Interviewer: How does a nanobody grip a largely helical surface where charged side chains lie right beside greasy ones? The target is a periplasmic protein-like protein from Rhodoblastus.

Its sequence: MLSRSLGLISLGALAAGALVATQAQAMTFRLESLGGACRGGCPMAIVAEGQITNSTPHDFLAFLRENGANRDLRTVVFLNSEGGYVVASMELGQIFRRIGAATVVARLAPSAGRGGRFLSAHCLSACVYAFMGGRKRVAPQGSSLGIHRMFANQVTDAGAFGDGAVVRRYDNGSMAAHLMAYSVRMGVSSDLIRTAEHISSSTLHMVTPSEMTRWRLASRVF

The starting nanobody: EVQLLESGGGEVQPGGSLRLSCAASGFDFEDYRMSWYRQAPGKQREWVSTIYLFDRTLYAESVKGRFTISRDNAKNTLYLQMSSLRAEDTAVYYCAKMNPRAPSGFFRPEDHDYWGQGTLVTVKP

In silico complex, binder last:
Amino acid sequence: MLSRSLGLISLGALAAGALVATQAQAMTFRLESLGGACRGGCPMAIVAEGQITNSTPHDFLAFLRENGANRDLRTVVFLNSEGGYVVASMELGQIFRRIGAATVVARLAPSAGRGGRFLSAHCLSACVYAFMGGRKRVAPQGSSLGIHRMFANQVTDAGAFGDGAVVRRYDNGSMAAHLMAYSVRMGVSSDLIRTAEHISSSTLHMVTPSEMTRWRLASRVF
Amino acid sequence: EVQLLESGGGEVQPGGSLRLSCAASGFDFEDYRMSWYRQAPGKQREWVSTIYLFDRTLYAESVKGRFTISRDNAKNTLYLQMSSLRAEDTAVYYCAKMNPRAPSGFFRPEDHDYWGQGTLVTVKP
């Protein structure tokens, strides 16, 4: 993707590099066709990429209304996300459950119609809680699921230097209990949540294949 | 414009029951998270319960098993059924609409953008 890089010229005399947005973008949704030869009933995929914000469940409902008036396809959601907000992620997962979607941690290569490739992706932090909502859940080899404890950033009152500091505030157990109940409703072991709440919020634990099986979180194959 | 109007408060004996209502208007009611809060004299506003998409519910530990949040999306009305009331439940009760842009998953007062005027619940000694 070419950014609005200053001085970028077709001549190849480049004084400035390409600019890429460095902030996580809010999750967006689009339809993609999985096959070009299939007519009148081809499965359509929903591609969901970006940060799960508190508006994301509403954005997805709006997306479904705009595209789902026909409600004839969209049983697979491809997720690529670094996470976001826990309650919004559970809400998004509940929507996936209600529409009977499968969730897959992958990107779709932008190829016209036929033979689109699956590229590896990741589903980290709160994304895992949205992923749980799939009636089938797949994390193919090369893709990753990562977990750590919940937190909220809080700006403190001005300190000795006259500026506020950002401090991480952690759950006192009540959200963990709610999230464990959610995971059980989605068919996922609550041990996932217990494990996650012992992982520092400054790191990630990448879910292993044996954990995927033990927690009933995901298969590695479609 | 968003409006939230609570009703149903009053005096009740210990062990009694009350049902609070919150009439809502000005937004797509069923699409938003709604909460009950309460504030006793001299205390900070305390989260009581939240209902979110698909009518999933969450409760403060102090009210779990005694209070039930619900809503009627056809009437745009939020409810709090309170039972087994105790003296410590005496407070002004507020309904609130959660801000869809709020950064928190912890249901704090600052995560809500609109509030009702409150309704007083008094549990007699």
């Amino acid at each position: 993707m070419l950014s609005r890089s200053l001085g970028l010229i077709s001549l190849g005399a480049l004084a400035a590099g390409a600019l890429v947005a460095t902030q996580a973008q809010a999750m967006t949704f689009r339809l993609e066709s999985l096959g070009g030869a299939c007519r009148g009933g081809c499965p359509m995929a929903i591609v969901a990429e970006g940060q799960i914000t508190n508006s994301t469940p509403h954005d997805f409902l709006a997306f479904l209304r705009e595209n789902g008036a026909n409600r004839d396809l969209r049983t697979v959601v491809f997720l690529n996300s670094e996470g976001g907000y826990v309650v919004a992620s559970m809400e998004l997962g509940q929507i996936f459950r209600r529409i009977g979607a499968a969730t897959v941690v992958a990107r779709l290569a932008p190829s016209a119609g036929r033979g689109g490739r699956f590229l590896s992706a990741h589903c980290l932090s709160a994304c895992v809680y949205a992923f749980m909502g799939g009636r089938k859940r797949v994390a193919p080899q090369g893709s990753s699921l990562g977990i750590h404890r919940m937190f909220a950033n809080q700006v403190t009152d001005a300190g000795a230097f006259g500026d506020g500091a950002v401090v991480r505030r952690y759950d006192n157990g009540s959200m963990a209990a709610h999230l464990m109940a959610y995971s059980v409703r989605m068919g996922v072991s609550s041990d996932l949540i217990r494990t996650a709440e012992h992982i520092s919020s400054s790191t990630l634990h990448m879910v292993t294949p044996s954990e995927m099986t033990r927690w009933r979180l995901a298969s590695r194959v479609f | 414009e968003v409006q939230l109007l609570e009703s149903g408060g009053g005096e009740v004996q210990p062990g009694g029951s009350l049902r609070l209502s919150c009439a809502a208007s000005g937004f797509d009611f069923e699409d938003y998270r709604m909460s009950w809060y309460r504030q006793a004299p001299g205390k900070q506003r305390e989260w009581v319960s939240t209902i979110y998409l698909f009518d999933r519910t969450l409760y403060a530990e102090s009210v779990k098993g005694r209070f039930t949040i619900s809503r009627d999306n056809a009437k745009n009305t939020l409810y709090l059924q309170m039972s087994s009331l105790r003296a410590e439940d005496t407070a002004v009760y507020y309904c609130a609409k959660m801000n869809p842009r709020a950064p928190s998953g912890f249901f704090r007062p600052e995560d809500h953008d609109y509030w009702g005027q409150g309704t007083l619940v008094t549990v007699k000694p």

Designer: It has to cover hydrophobic surface without stranding charges. Every structure and binding outcome here is a computational prediction, not a measurement. Numbering runs sequentially along each chain rather than by an antibody scheme. Substitutions are always in the binder, and each candidate is compared with the parent, the best design so far.

Interviewer: Does p.Arg33Thr/p.Pro103Phe improve predicted binding? Arg33 in CDR1 lies against target Val87 and salt-bridges Glu91; Pro103 in CDR3 grazes target Asn54 and Tyr85.

Designer: No, predicted binding is worse. No reliable pose emerges. Losing the salt bridge may matter, but the substitutions aren't separated.

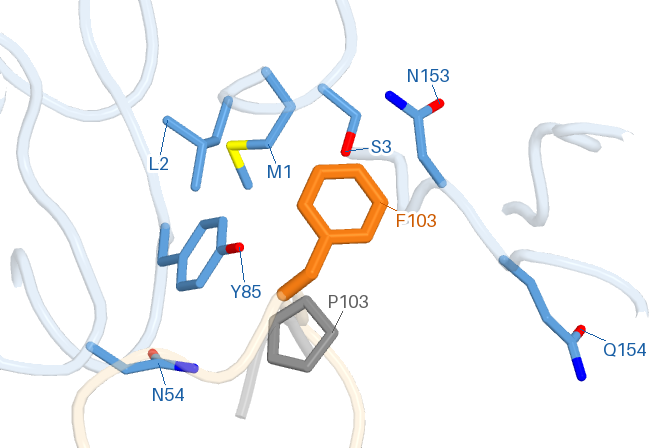
The p.Pro103Phe site, old side chain gray and new orange, with target residues including Asn54 and Tyr85 in blue. The close-ups each come from a single predicted structure, whose polar contacts are dashed; the text follows the consensus of the predictions, so the two can differ.

Interviewer: Keep or toss p.Arg33Lys/p.Phe106Leu? It alters that same arginine, plus a CDR3 ring resting on target Phe151, Ala152, Asp171 and Met175.

Designer: Toss; modelled binding worsens, and the pose is uncertain. Lysine keeps the charge, so arginine's shape may matter, or the ring may be missed.

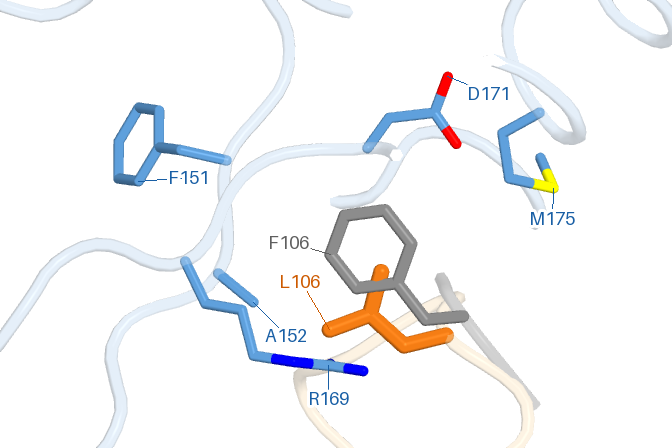
The p.Phe106Leu variant laid onto the parent's pose, near target Phe151, Ala152 and Met175.

Interviewer: Tell me whether p.Leu53Ile/p.Leu58Phe affects binding. These CDR2 leucines touch target Glu91 and His178, respectively.

Designer: It seems to: predicted binding improves greatly, making this the parent. In a shifted pose, Ile53 adds a backbone hydrogen bond to target Glu91, and Phe58 meets target Val87, plausibly covering more hydrophobic surface. Binder Asp31 also reaches target Leu61, while binder Phe107 leaves target Met175.

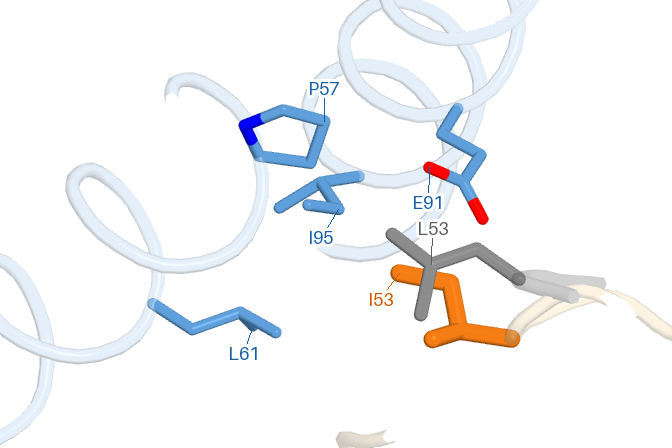
The p.Leu53Ile site near target Glu91 and Ile95, with the old binder laid onto the new pose.

Interviewer: Is p.Arg56Phe/p.Ser104Thr predicted to bind less or more avidly? Arg56 in CDR2 contacts target Met90 and His178 and hydrogen-bonds to Gln94; Ser104 in CDR3 brushes target Tyr85.

Designer: About equally, by prediction, so the parent stays. The pose moves: Phe56 covers target Val87, Met90 and Glu91, Thr104 grazes target Asn54, and binder Asp55 pairs with target Arg185. These gains may just offset the losses.

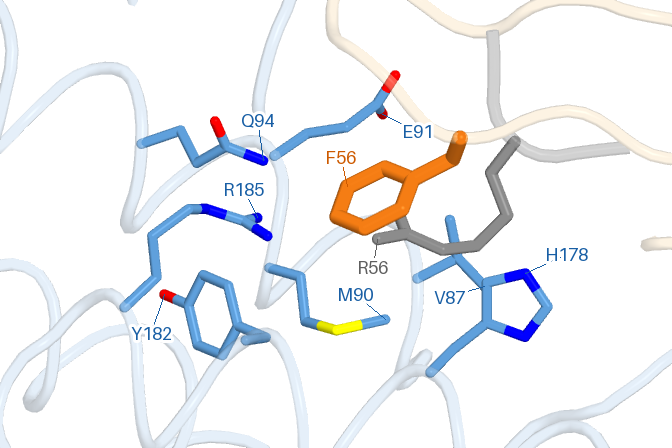
The p.Arg56Phe site with target Val87, Met90, Glu91 and Gln94.

Interviewer: Good or bad for binding: p.Pro100Ala/p.Ser104Arg? Pro100 in CDR3 leans on target His58, while Ser104 skims target Tyr85.

Designer: Neither, as modelled, and the parent stays. Despite a pose shift, Ala100 and Arg104 keep those same contacts. A small side chain may suffice at position 100.

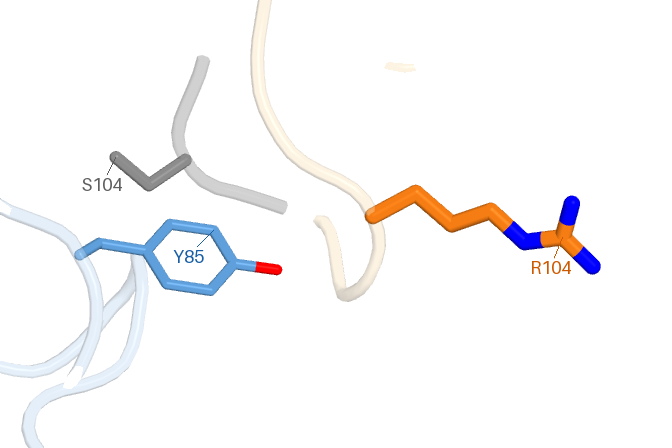
The p.Ser104Arg site beside target Tyr85, with the old binder laid onto the new pose.

Interviewer: Is p.Pro100Leu/p.Arg108Ala expected to be a stronger binder? Besides that proline, it replaces a CDR3 arginine that just reaches target Val166.

Designer: No, it's predicted to be far weaker, with no dependable pose. Leucine may be too bulky where alanine fits, though losing Arg108 could contribute.

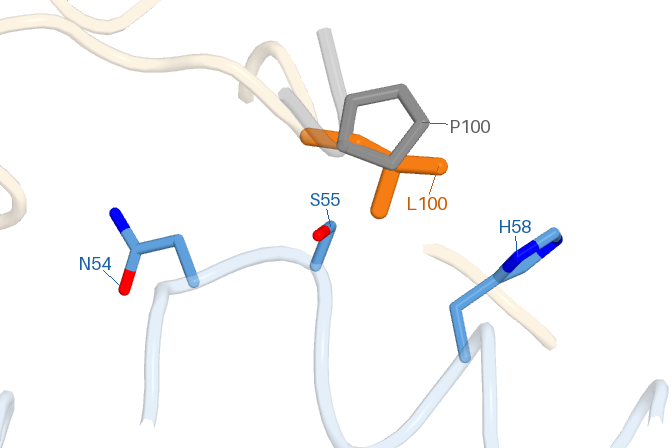
The p.Pro100Leu site with target Asn54, Ser55 and His58.

Interviewer: Does p.Arg33Trp/p.Pro100Leu help? In this parent, Arg33 hydrogen-bonds to target Asn54 and salt-bridges Glu91; Pro100 touches target His58.

Designer: No, computed binding is much worse, and the pose is unresolved. Tryptophan cannot reproduce arginine's polar network, but Leu100 is also suspect.

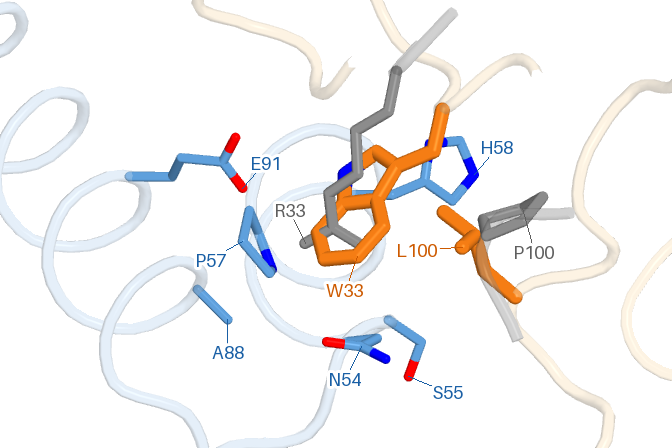
The p.Arg33Trp/p.Pro100Leu sites with target Asn54, His58 and Glu91.

Interviewer: Keep or toss p.Arg33Phe/p.Asn99Asp? The same arginine goes, along with a CDR3 asparagine lacking any steady target contact.

Designer: Toss; predicted binding falls steeply. Without a trustworthy pose, I can only infer that removing a positive charge and adding a negative one suits target Glu91 poorly.

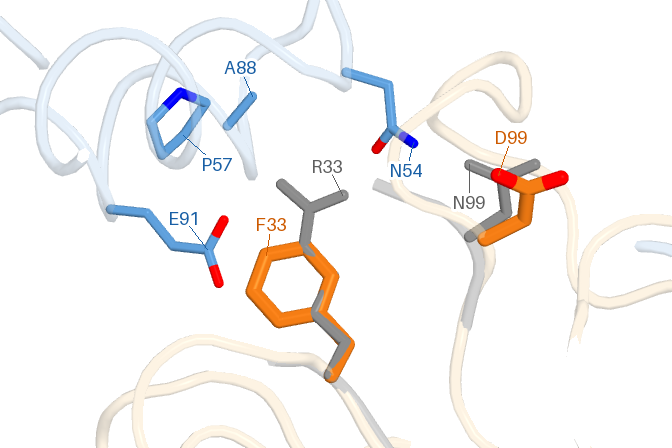
The p.Arg33Phe/p.Asn99Asp variant laid onto the parent's pose, near target Asn54 and Glu91.

Interviewer: Tell me whether p.Asn99Thr/p.Ser104Trp matters. Between them, the old residues only brush target Tyr85.

Designer: It seems to: modelled binding weakens sharply, leaving no convincing pose. The contacts don't explain it. Asn99 might support the loop, or tryptophan might crowd it.

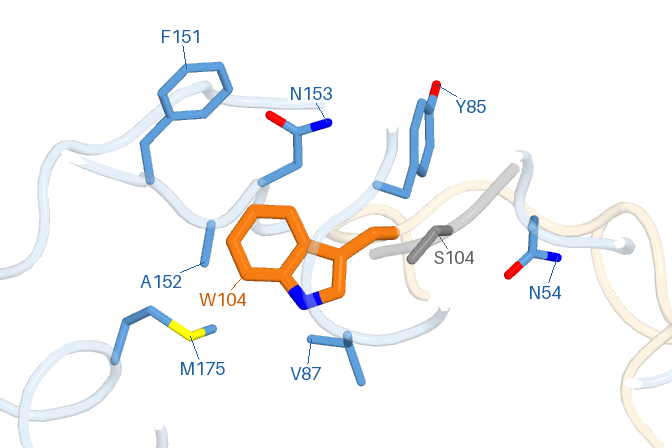
The p.Ser104Trp variant laid onto the parent's pose, near target Asn54, Tyr85 and Val87.

Interviewer: Is p.Ser104Leu/p.Gly105Ser modelled as less or more avid? Ser104 has that light touch on target Tyr85, and Gly105 has no stable partner.

Designer: Less avid, by prediction. Leu104 skims target Asn54 and Tyr85, and Ser105 finds no lasting contact. With so little changed, the cost may lie in loop conformation, since glycine permits unusual backbone angles.

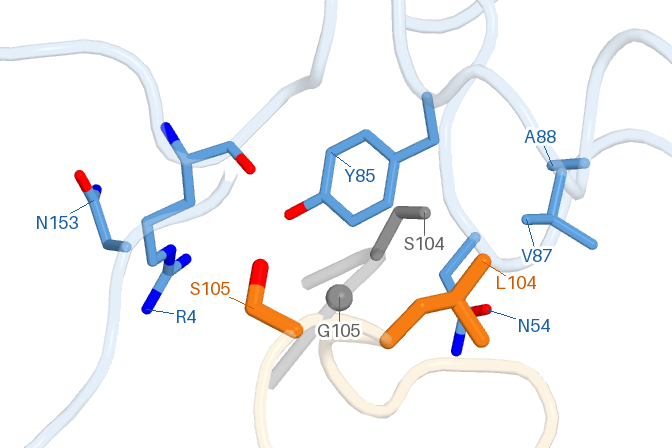
The p.Ser104Leu/p.Gly105Ser sites with target Asn54 and Tyr85.

Interviewer: Good or bad: p.Tyr32Trp? Tyr32 in CDR1 rests against target His58 and hydrogen-bonds to it.

Designer: Very bad for predicted binding. No clear pose forms, perhaps because the larger indole doesn't fit beside that histidine.

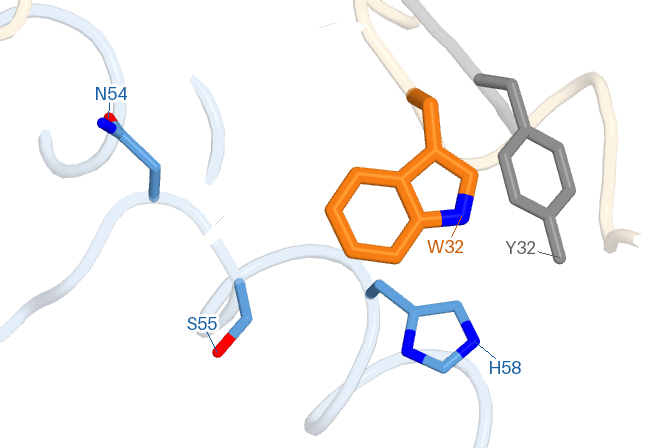
The p.Tyr32Trp site with target Asn54, Ser55 and His58.

Interviewer: Is p.Ile53Leu predicted to be stronger? Ile53 contacts target Glu91, with a backbone hydrogen bond too.

Designer: Yes, stronger as modelled, and it becomes the parent. Leu53 keeps both interactions, while the pose shifts and binder Phe54 leaves target Glu91. The contacts offer no clear reason. Only Phe58 now differs from the start, so it earns the credit for the earlier gain.

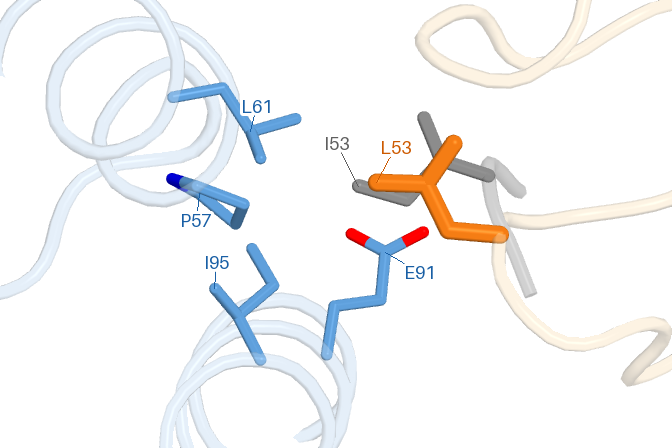
The p.Ile53Leu site with target Pro57, Leu61, Glu91 and Ile95.

Interviewer: Does p.Phe54Gln/p.Phe106Leu improve computed binding? Phe54 in CDR2 nestles against target Gln94, Ile95 and Arg98; Phe106 now has no steady contact.

Designer: No, predicted binding is far worse. Gln54 sits against target Glu91 and Gln94, and the shifted pose takes binder Phe58 off target Met175 and His178. Binder Glu30 and Asp31 gain salt bridges to target Arg98, apparently too little compensation.

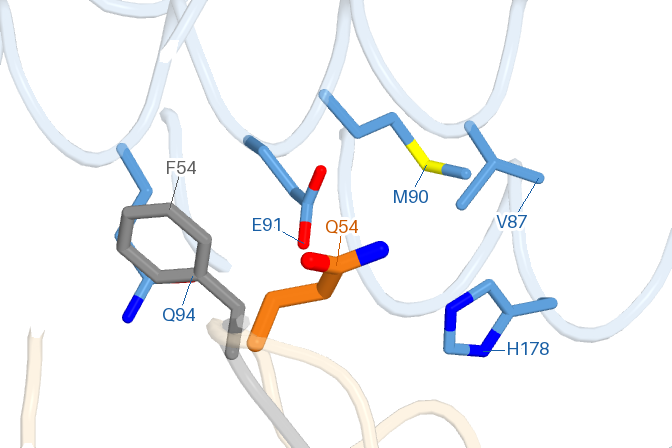
The p.Phe54Gln site near target Glu91 and Gln94, with the old binder laid onto the new pose.

Interviewer: Keep or toss p.Phe54Ser, which changes only that ring?

Designer: Toss; computed binding drops greatly. Ser54 moves to target Met90 and Glu91, and binder Tyr32 loses its hydrogen bond to target His58. The same salt bridges appear, suggesting that they cannot replace the ring's packing.

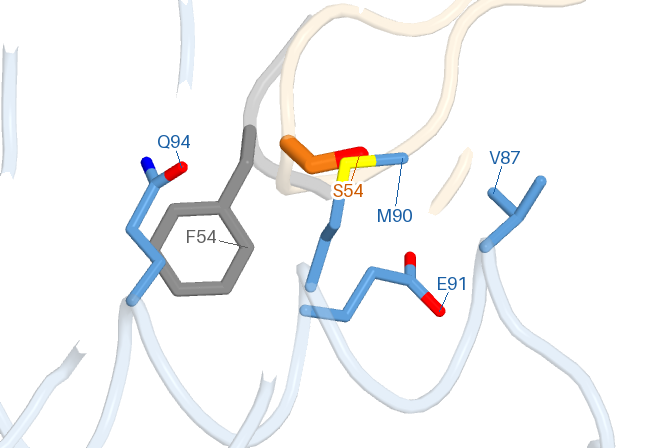
The p.Phe54Ser site near target Met90 and Glu91, with the old binder laid onto the new pose.

Interviewer: Tell me whether p.Phe54Gly, removing that side chain altogether, affects binding.

Designer: It seems to: predicted binding weakens. Gly54 hardly reaches target Gln94, and those salt bridges recur. Binder Leu53 shifts onto target Ile95, perhaps partly replacing the ring and making the loss milder than with serine.

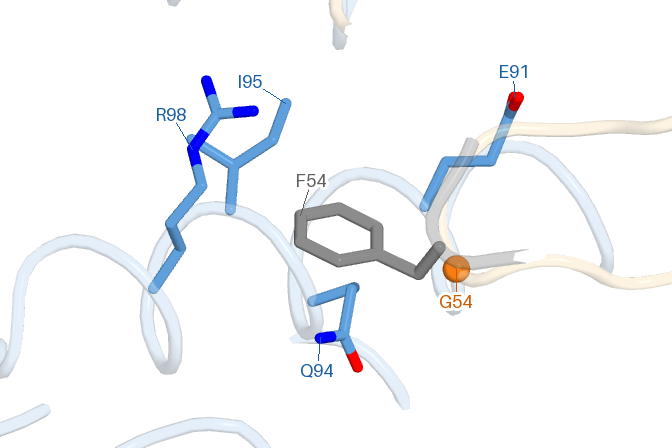
The p.Phe54Gly site with target Gln94, Ile95 and Arg98.

Interviewer: Is p.Tyr32Phe/p.Phe106Leu expected to bind less or more avidly? Tyr32 touches and hydrogen-bonds to target His58; Phe106 still lacks a steady partner.

Designer: More avidly, by prediction, so this becomes the parent. The pose adjusts, Phe32 stays against target His58, and Leu106 makes no lasting contact. The hydrogen bond looks dispensable, but the contacts don't explain the gain, and neither substitution can be credited alone.

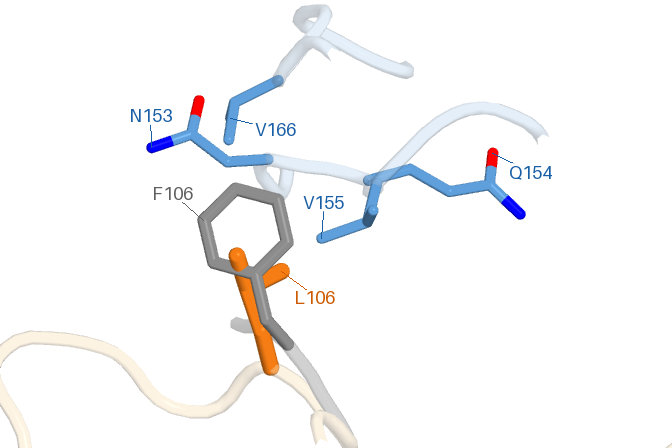
The p.Phe106Leu site near target Asn153, Val155 and Val166, with the old binder laid onto the new pose.

Interviewer: Good or bad: p.Leu53Ser/p.Phe54Thr? Leu53 holds target Glu91, and Phe54 covers target Gln94, Ile95 and Arg98.

Designer: Very bad for modelled binding, with no settled pose. Two small polar residues probably leave that surface uncovered, though losing the ring alone could account for it.

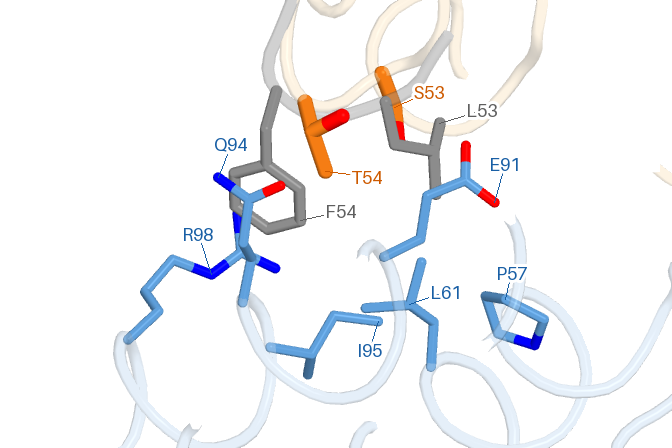
The p.Leu53Ser/p.Phe54Thr variant laid onto the parent's pose, near target Glu91, Ile95 and Arg98.

Interviewer: Which design is best overall?

Designer: The one carrying p.Tyr32Phe/p.Leu58Phe/p.Phe106Leu, predicted to bind far better than the start, with a confidently modelled interface.

Its sequence: EVQLLESGGGEVQPGGSLRLSCAASGFDFEDFRMSWYRQAPGKQREWVSTIYLFDRTFYAESVKGRFTISRDNAKNTLYLQMSSLRAEDTAVYYCAKMNPRAPSGLFRPEDHDYWGQGTLVTVKP

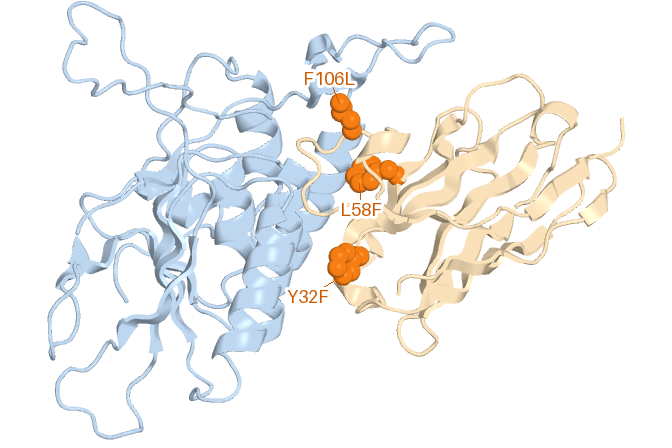
The final complex, target pale blue and binder pale orange, with the p.Tyr32Phe/p.Leu58Phe/p.Phe106Leu side chains as orange spheres.

Interviewer: What does this target want from a binder?

Designer: The predictions favor aromatic rings in CDR2: Phe54 against target Gln94, Ile95 and Arg98, and Phe58 against target Val87, Met175 and His178. At binder position 53, beside target Glu91, they prefer leucine to isoleucine. In CDR1 they favor Arg33 linking target Asn54 and Glu91, although it never changes alone. Target His58 suits a single ring at binder position 32 and probably a compact residue at 100.

They argue against tryptophan at binder position 32, small or polar residues at 54, and trading that ring's packing for salt bridges. They also suggest caution in CDR3, where paired substitutions can be costly even at positions that scarcely meet the target.